A helical minibinder for a bacterial peptidase C39-like protein

This site on a bacterial peptidase C39-like domain-containing protein mixes nonpolar side chains with charged ones and exposed backbone. A binder must cover the greasy parts while leaving the polar groups either water or a partner.

Target sequence: MLYLNQLEYPDIKYPTNVKEPGCDLDVNGNIKEAGCGICSACMMVDRLCTESLSMEECIKMSIEAKANLDPGTEMKLFAPPLAERFNLDLVESDNYHDMIDGLRNGGCAIINVGGDYEGHHGLFTREGHFIVAISYRDGEFLILDPSWSEDKFQEEGRKGQVREEGFLIYAKPDVVDADAANRSPRYYIFTRKEDNAGK

Starting binder: QEDDELDLRLHDEIQDNFDDQLERAEQVYEQEARRAPPGSEEAREAKRRLRASAAEINANNSRALRELRERRARRLAQ

The predicted pose of the binder on its target:
């Protein structure tokens, strides 16, 4: 299974401030700082497809889609051409039951976690991030987090909410949904057309 | 193409095996953890065994996917 940690790639350029004045491309224009959507897309394709998606190709696709906006990737713009390139069906949803259904159909999801809001301490992020759900079993998602570290889920306000086996993260649906609740679409659900044709 | 359909089936088998092996490793861990006192050496050993199994299962999956993709790449380069 491919796991990509964005923190390992400070030297891979990714311009993400096309419309945001004051973003420092010397600091923020790389995969370490802005690459969660790129890493997530590459991991999703690796999970579902017989082809792989390189970071270089993924960055080019994001720029071509004009999705390299703000501090990262505008997945609303990027997900449709990504699905088209790899012959995937895409469902965009705010309902985690749709994500469960997609995963049970052999799919994979990119999750738009939004961080802090009134009454909620951010779990996967404080300000915005993308993570990947690769399966659902026994009431938990199996999550790949592009910014995982040994200390991340030991921080105050995060402790005790997920189970970790190295970079493999197990999280309950309501825990994930609470962290995405200030985003829309919350869930980018990819399924293979071959699996859908069998219905 | 028949080769593309075979590659898809083999990819599915590799990913299904990964998911199944992880599920079995977690079930073993849960049985061991239920028998162990909280905070005991037995509980810590059960966790270490799960982590080691998960790492091996992941390494085997990565190797199998790499081999499948390398075979596909050689076929397409002829």
């Amino acid at each position: 299974m491919l796991y990509l940690n964005q923190l390992e790639y400070p030297d891979i350029k990714y311009p993400t401030n096309v419309k945001e004045p004051g973003c420092d491309l010397d600091v923020n224009g790389n995969i370490k700082e802005a690459g969660c959507g790129i890493c997530s897309a590459c991991m999703m394709v690796d999970r579902l497809c017989t082809e792989s998606l390189s970071m270089e190709e993924c960055i080019k696709m994001s720029i071509e889609a004009k999705a390299n906006l703000d501090p990262g990737t505008e997945m609303k713009l990027f997900a449709p051409p990504l699905a088209e390139r790899f012959n995937l069906d895409l469902v965009e949803s705010d309902n985690y039951h749709d994500m469960i259904d997609g995963l049970r159909n052999g799919g994979c999801a990119i999750i738009n976690v939004g961080g802090d809001y009134e009454g909620h301490h951010g779990l996967f992020t404080r300000e915005g991030h993308f993570i990947v759900a690769i399966s659902y079993r026994d009431g938990e998602f199996l999550i790949l987090d592009p910014s995982w570290s040994e200390d991340k889920f030991q921080e105050e306000g995060r402790k005790g909410q997920v189970r970790e086996e190295g970079f493999l993260i197990y999280a309950k649906p309501d825990v994930v949904d609470a962290d995405a609740a200030n985003r829309s679409p919350r869930y980018y659900i990819f399924t293979r057309k071959e699996d859908n044709a069998g219905k | 193409q028949e080769d593309d359909e075979l590659d898809l089936r083999l990819h599915d088998e590799i990913q299904d095996n990964f998911d199944d092996q992880l599920e079995r490793a977690e079930q073993v861990y849960e049985q061991e953890a239920r028998r162990a006192p909280p905070g005991s050496e037995e509980a810590r050993e059960a966790k270490r065994r799960l982590r080691a199994s998960a790492a091996e299962i992941n390494a085997n999956n990565s190797r199998a996917l790499r081999e499948l993709r390398e075979r596909r790449a050689r076929r397409l380069a002829q």

All structures and outcomes here come from prediction, and none has been measured. Each mutant is made from and compared with the reference, the best design so far.

1. What comes of changing aspartate 7 to histidine in the binder's first helix, where it grazes target Thr50? The mutation is predicted to be severely damaging. The mutant cannot be placed reliably on the target, and so slight an original contact does not explain the loss.

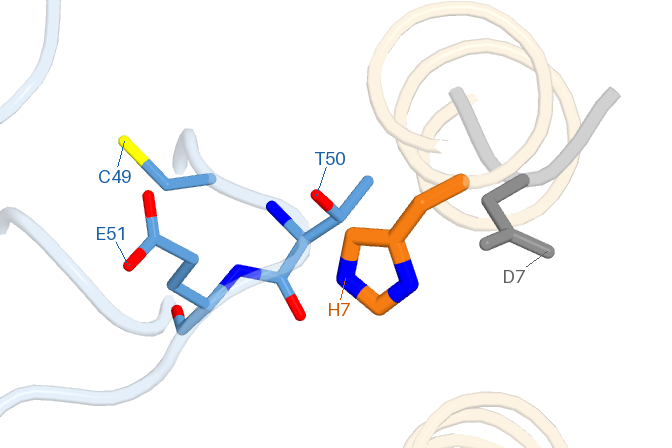
Aspartate 7 (gray) to histidine (orange), overlaid on the reference pose, with target Cys49, Thr50 and Glu51 in blue. Only one of the repeated predictions is pictured each time, with dashes for its possible hydrogen bonds; the text goes by what most predictions agree on, which may be fewer bonds.

2. Binder Asn61, in the second helix, rests against target Met1 and hydrogen-bonds to its backbone. How does asparagine 61 to threonine fare? It is predicted to be advantageous and becomes the reference. Threonine hardly reaches Met1, but binder Gln15 gains hydrogen bonds to target Asp46 and Arg47, so the benefit may be indirect.

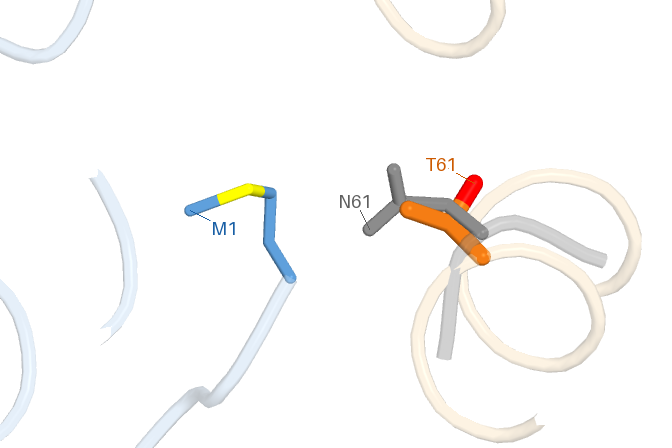
Asparagine 61 to threonine, beside target Met1.

3. What about glutamate 23 to aspartate, shortening a first-helix residue that lies against target Arg137 in a salt bridge, near Asp138? The predicted effect is very damaging. The salt bridge survives but the packing goes, suggesting that reach matters here.

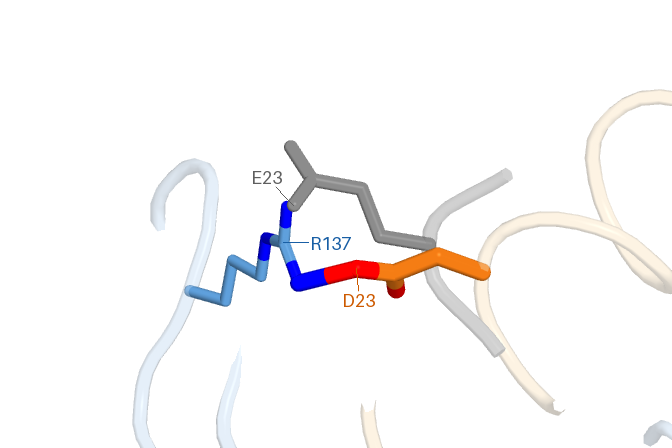
Glutamate 23 to aspartate, with target Arg137.

4. Can the first helix take phenylalanine 18 to methionine, where the ring leans on target Met1? This is predicted to be highly damaging. No dependable pose emerges; perhaps a flexible chain cannot stand in for the ring in this version of the interface.

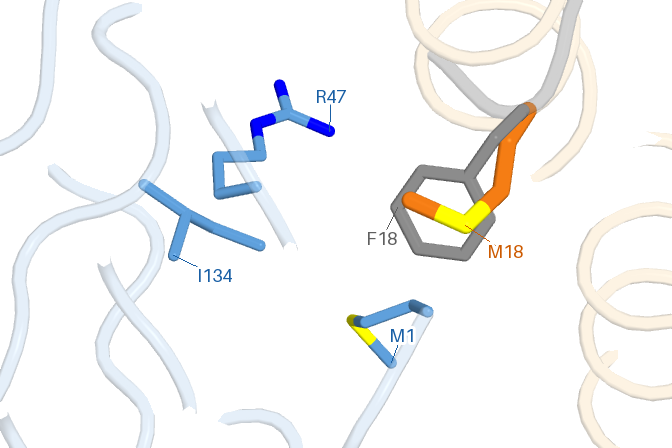
Phenylalanine 18 to methionine, near target Met1, Arg47 and Ile134.

5. Binder Glu26, in the first helix, hydrogen-bonds to target Tyr170 and touches the like-charged Glu165. What does glutamate 26 to leucine do? It is predicted to be damaging. Leucine still contacts Tyr170 but cannot hydrogen-bond, which probably costs more than removing the repulsion saves.

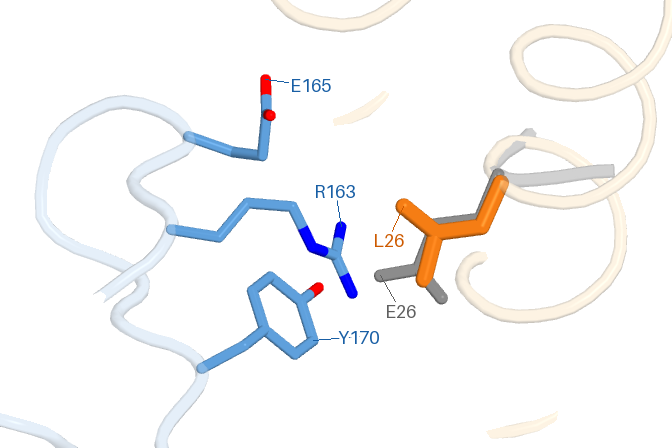
Glutamate 26 to leucine, with target Arg163, Glu165 and Tyr170.

6. What follows from histidine 11 to methionine, at a first-helix position that touches target Leu48 and Thr50 and hydrogen-bonds to the Arg47 backbone? The prediction is a severely damaging change. Methionine lies against Leu48 and Cys49 with no hydrogen bond, and a nonpolar chain may be a poor neighbor for this backbone.

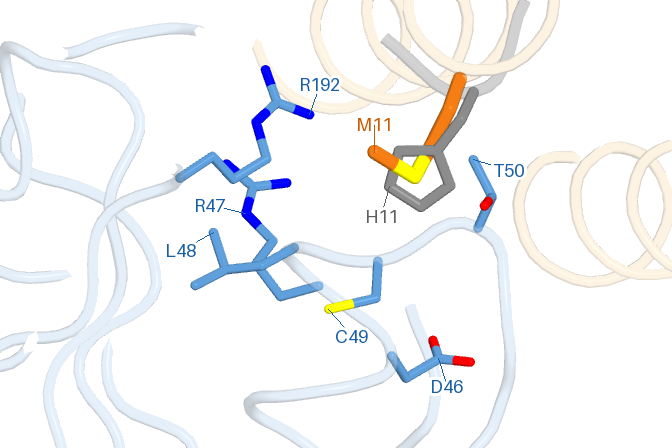
Histidine 11 to methionine, along target Asp46 through Thr50.

7. Binder Asn58, in the second helix, contacts target Met1 and Phe167 and hydrogen-bonds to the Met1 backbone. How does asparagine 58 to valine compare? Predicted to be advantageous, it joins Thr61 in the reference. Valine gives up the bond but keeps both neighbors, whose nonpolar side chains likely suit it better.

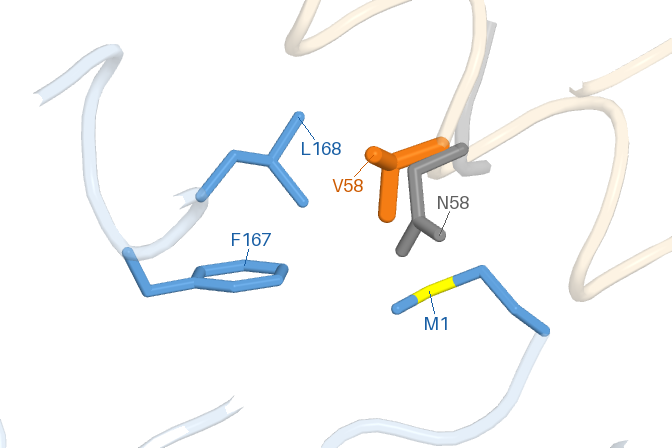
Asparagine 58 to valine, with target Met1, Phe167 and Leu168.

8. What of histidine 11 to asparagine, where the ring now touches target Cys49 and Thr50 and still bonds to the Arg47 backbone? This is predicted to be tolerated, with no real change, so the reference stands. Asparagine keeps only the Thr50 contact. Since it also loses the bond, polarity may be what separates it from methionine.

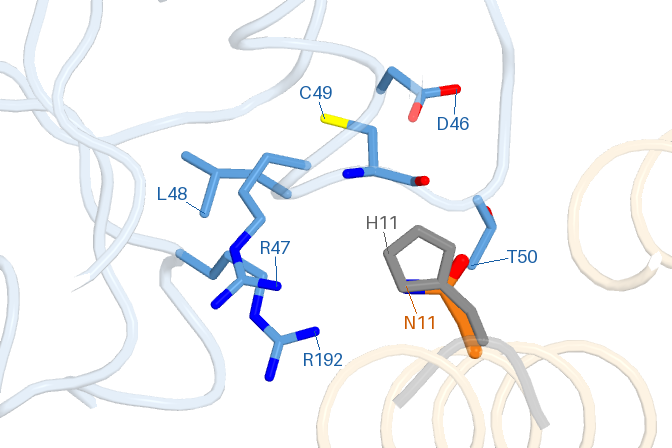
Histidine 11 to asparagine, along target Asp46 through Thr50.

9. Does leucine 8 to glutamine matter, where the first helix meets target Thr50 and Glu194? The mutation is predicted to be tolerated but is not kept. Glutamine stays against Thr50 and hydrogen-bonds to the Leu48 backbone, plausibly offsetting the lost Glu194 contact.

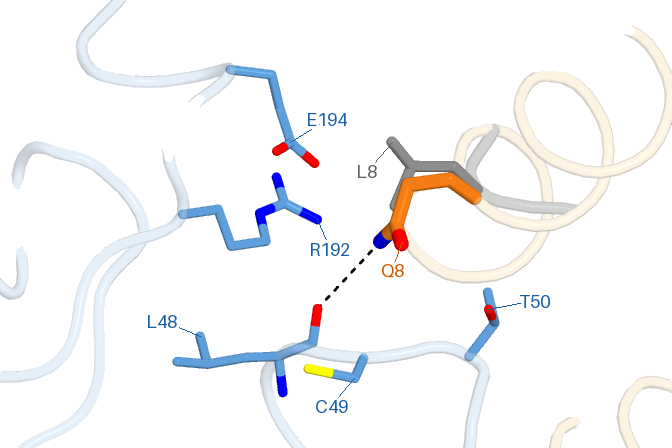
Leucine 8 to glutamine, near target Leu48, Thr50 and Glu194.

10. What happens with glutamate 23 to glutamine, removing the charge from a side chain lying along target Arg137? It is predicted to be tolerated, and the reference is unchanged. Glutamine preserves the packing that aspartate loses, so length appears more important than charge.

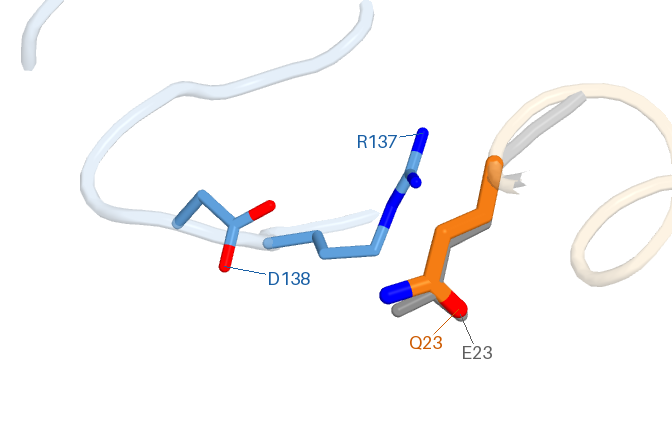
Glutamate 23 to glutamine, with target Arg137 and Asp138.

11. Binder Ala54, in the second helix, only brushes target Leu168. What does alanine 54 to leucine bring? The added bulk is predicted to be tolerated, without earning a place in the reference. Leucine reaches target Glu165 and Leu168, but binder Leu22 leaves Leu168 and binder Glu26 loses its salt bridge to Arg137, so the effects may cancel.

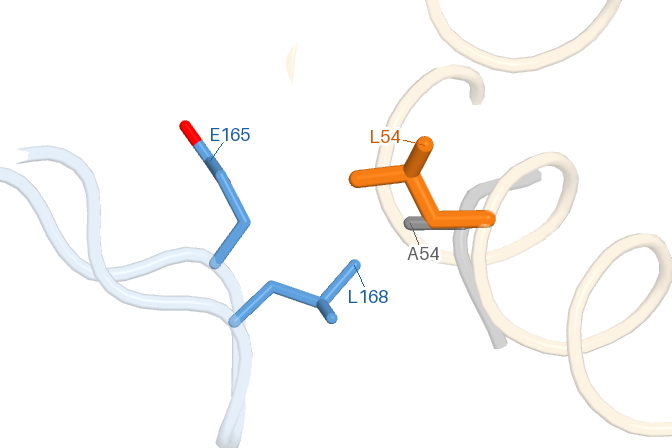
Alanine 54 to leucine, beside target Glu165 and Leu168.

12. Binder Gln15, in the first helix, hydrogen-bonds to target Arg47 and the Asp46 backbone. How does glutamine 15 to tryptophan turn out? It is predicted to be advantageous and is carried forward. The ring spreads over target Met1, Arg47 and Ile134, while binder Phe18 gains contact with Leu142. Burying this surface likely outweighs losing the hydrogen bonds and binder Asp19's salt bridge to Arg47.

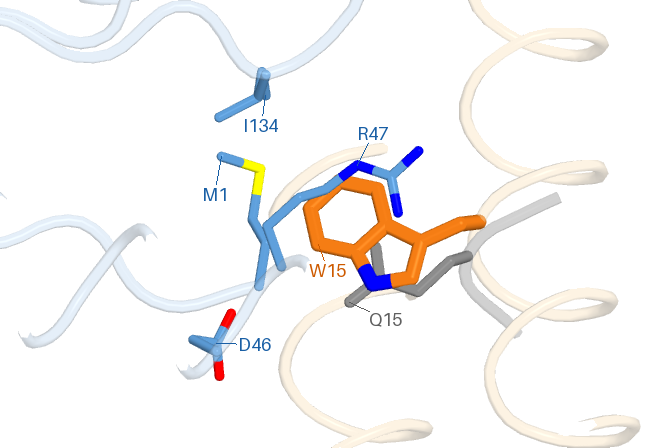
Glutamine 15 to tryptophan, with target Met1, Asp46, Arg47 and Ile134.

13. What is the effect of leucine 22 to glutamine, where the first helix rests on target Leu168? The swap is predicted to be tolerated, and leucine stays. Glutamine hydrogen-bonds to target Glu165 and Tyr170 instead, apparently an even trade.

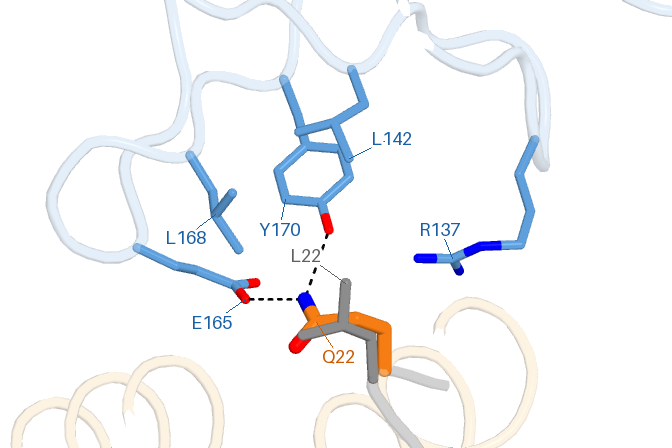
Leucine 22 to glutamine, near target Glu165, Leu168 and Tyr170.

14. Binder Glu26 now forms salt bridges with target Arg137 and Arg163 and bonds to Tyr170. What comes of glutamate 26 to glutamine? Predicted to be tolerated, it leaves the reference as it is. Glutamine touches and hydrogen-bonds to Arg163, while binder Asp19 pairs with Arg137, possibly compensating for the lost charge.

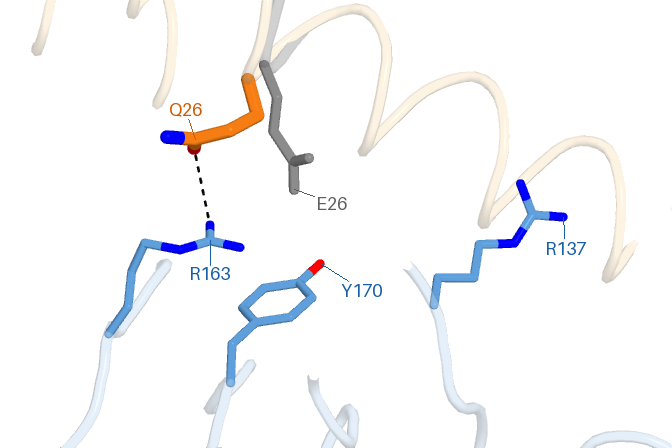
Glutamate 26 to glutamine, with target Arg137, Arg163 and Tyr170.

15. And glutamate 26 to asparagine, facing the same two arginines and tyrosine? This too is predicted to be tolerated and is not adopted. Asparagine hydrogen-bonds to target Arg163 and Tyr170. Unlike leucine, both amides keep polar contacts, which may be all this position requires.

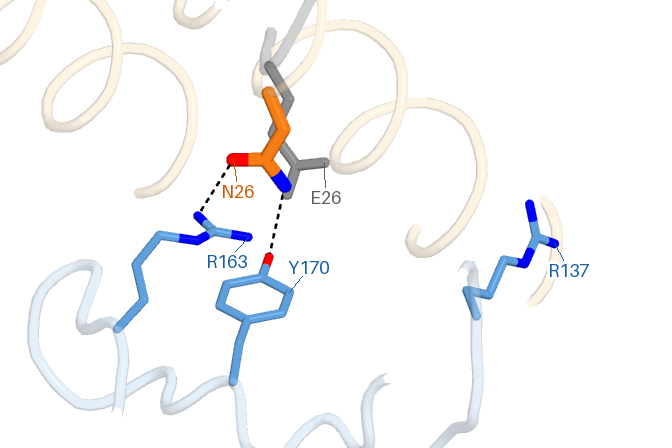
Glutamate 26 to asparagine, with target Arg137, Arg163 and Tyr170.

16. How does the second helix respond to lysine 47 to histidine, at a position that just skims target Glu164? The mutation is predicted to be tolerated, and lysine remains. Histidine hydrogen-bonds to target Glu165, probably too peripheral a contact to count for much.

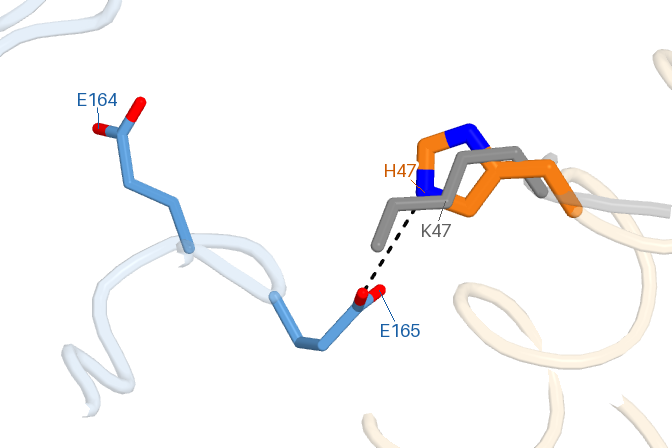
Lysine 47 to histidine, beside target Glu164 and Glu165.

17. Binder Phe18 now sits against target Met1, Leu142 and Leu168. What does phenylalanine 18 to aspartate do? It is predicted to be tolerated, though not retained. Aspartate scarcely meets Met1, and binder Leu65 loses its Met1 contact, so the contacts do not explain the result. Trp15 and Val58, both absent from the position 18 methionine mutant, may make the ring dispensable.

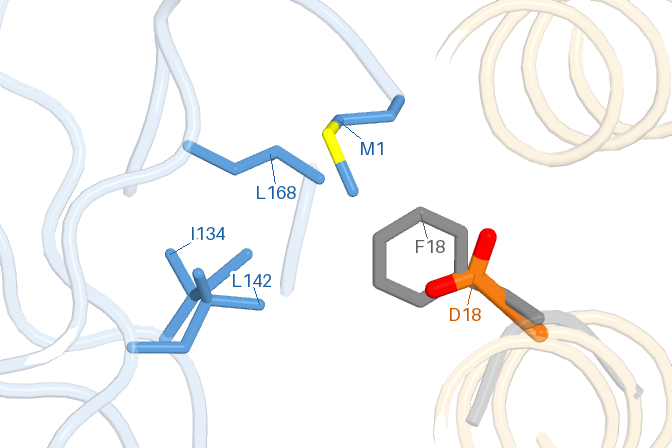
Phenylalanine 18 to aspartate, near target Met1, Ile134, Leu142 and Leu168.

The best design combines asparagine 61 to threonine, asparagine 58 to valine and glutamine 15 to tryptophan, together predicted to be strongly advantageous over the start.

Final binder: QEDDELDLRLHDEIWDNFDDQLERAEQVYEQEARRAPPGSEEAREAKRRLRASAAEIVANTSRALRELRERRARRLAQ

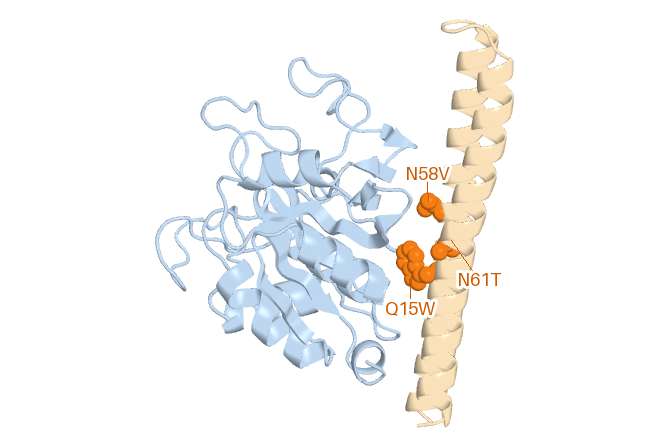
The final complex, with the target pale blue, the binder pale orange and the mutated side chains as orange spheres.

The predictions favor nonpolar cover around target Met1, with a broad aromatic ring at binder position 15 and a compact hydrophobic residue at 58, along with threonine at 61. Polar contacts flank this patch in the model, including salt bridges from binder Asp12, Arg51 and Arg69 to target Arg192, Glu150 and Asp46, though no mutant tests these directly.

Elsewhere on the binder, the predictions favor a polar residue at 11, a side chain long enough to lie along target Arg137 at 23, and a hydrogen-bonding group at 26. Positions 8, 22, 47 and 54 each accept the one alternative tried. They argue against histidine at 7, methionine at 11, aspartate at 23 and leucine at 26, and for caution in replacing Phe18, whose importance seems to depend on the rest of the interface.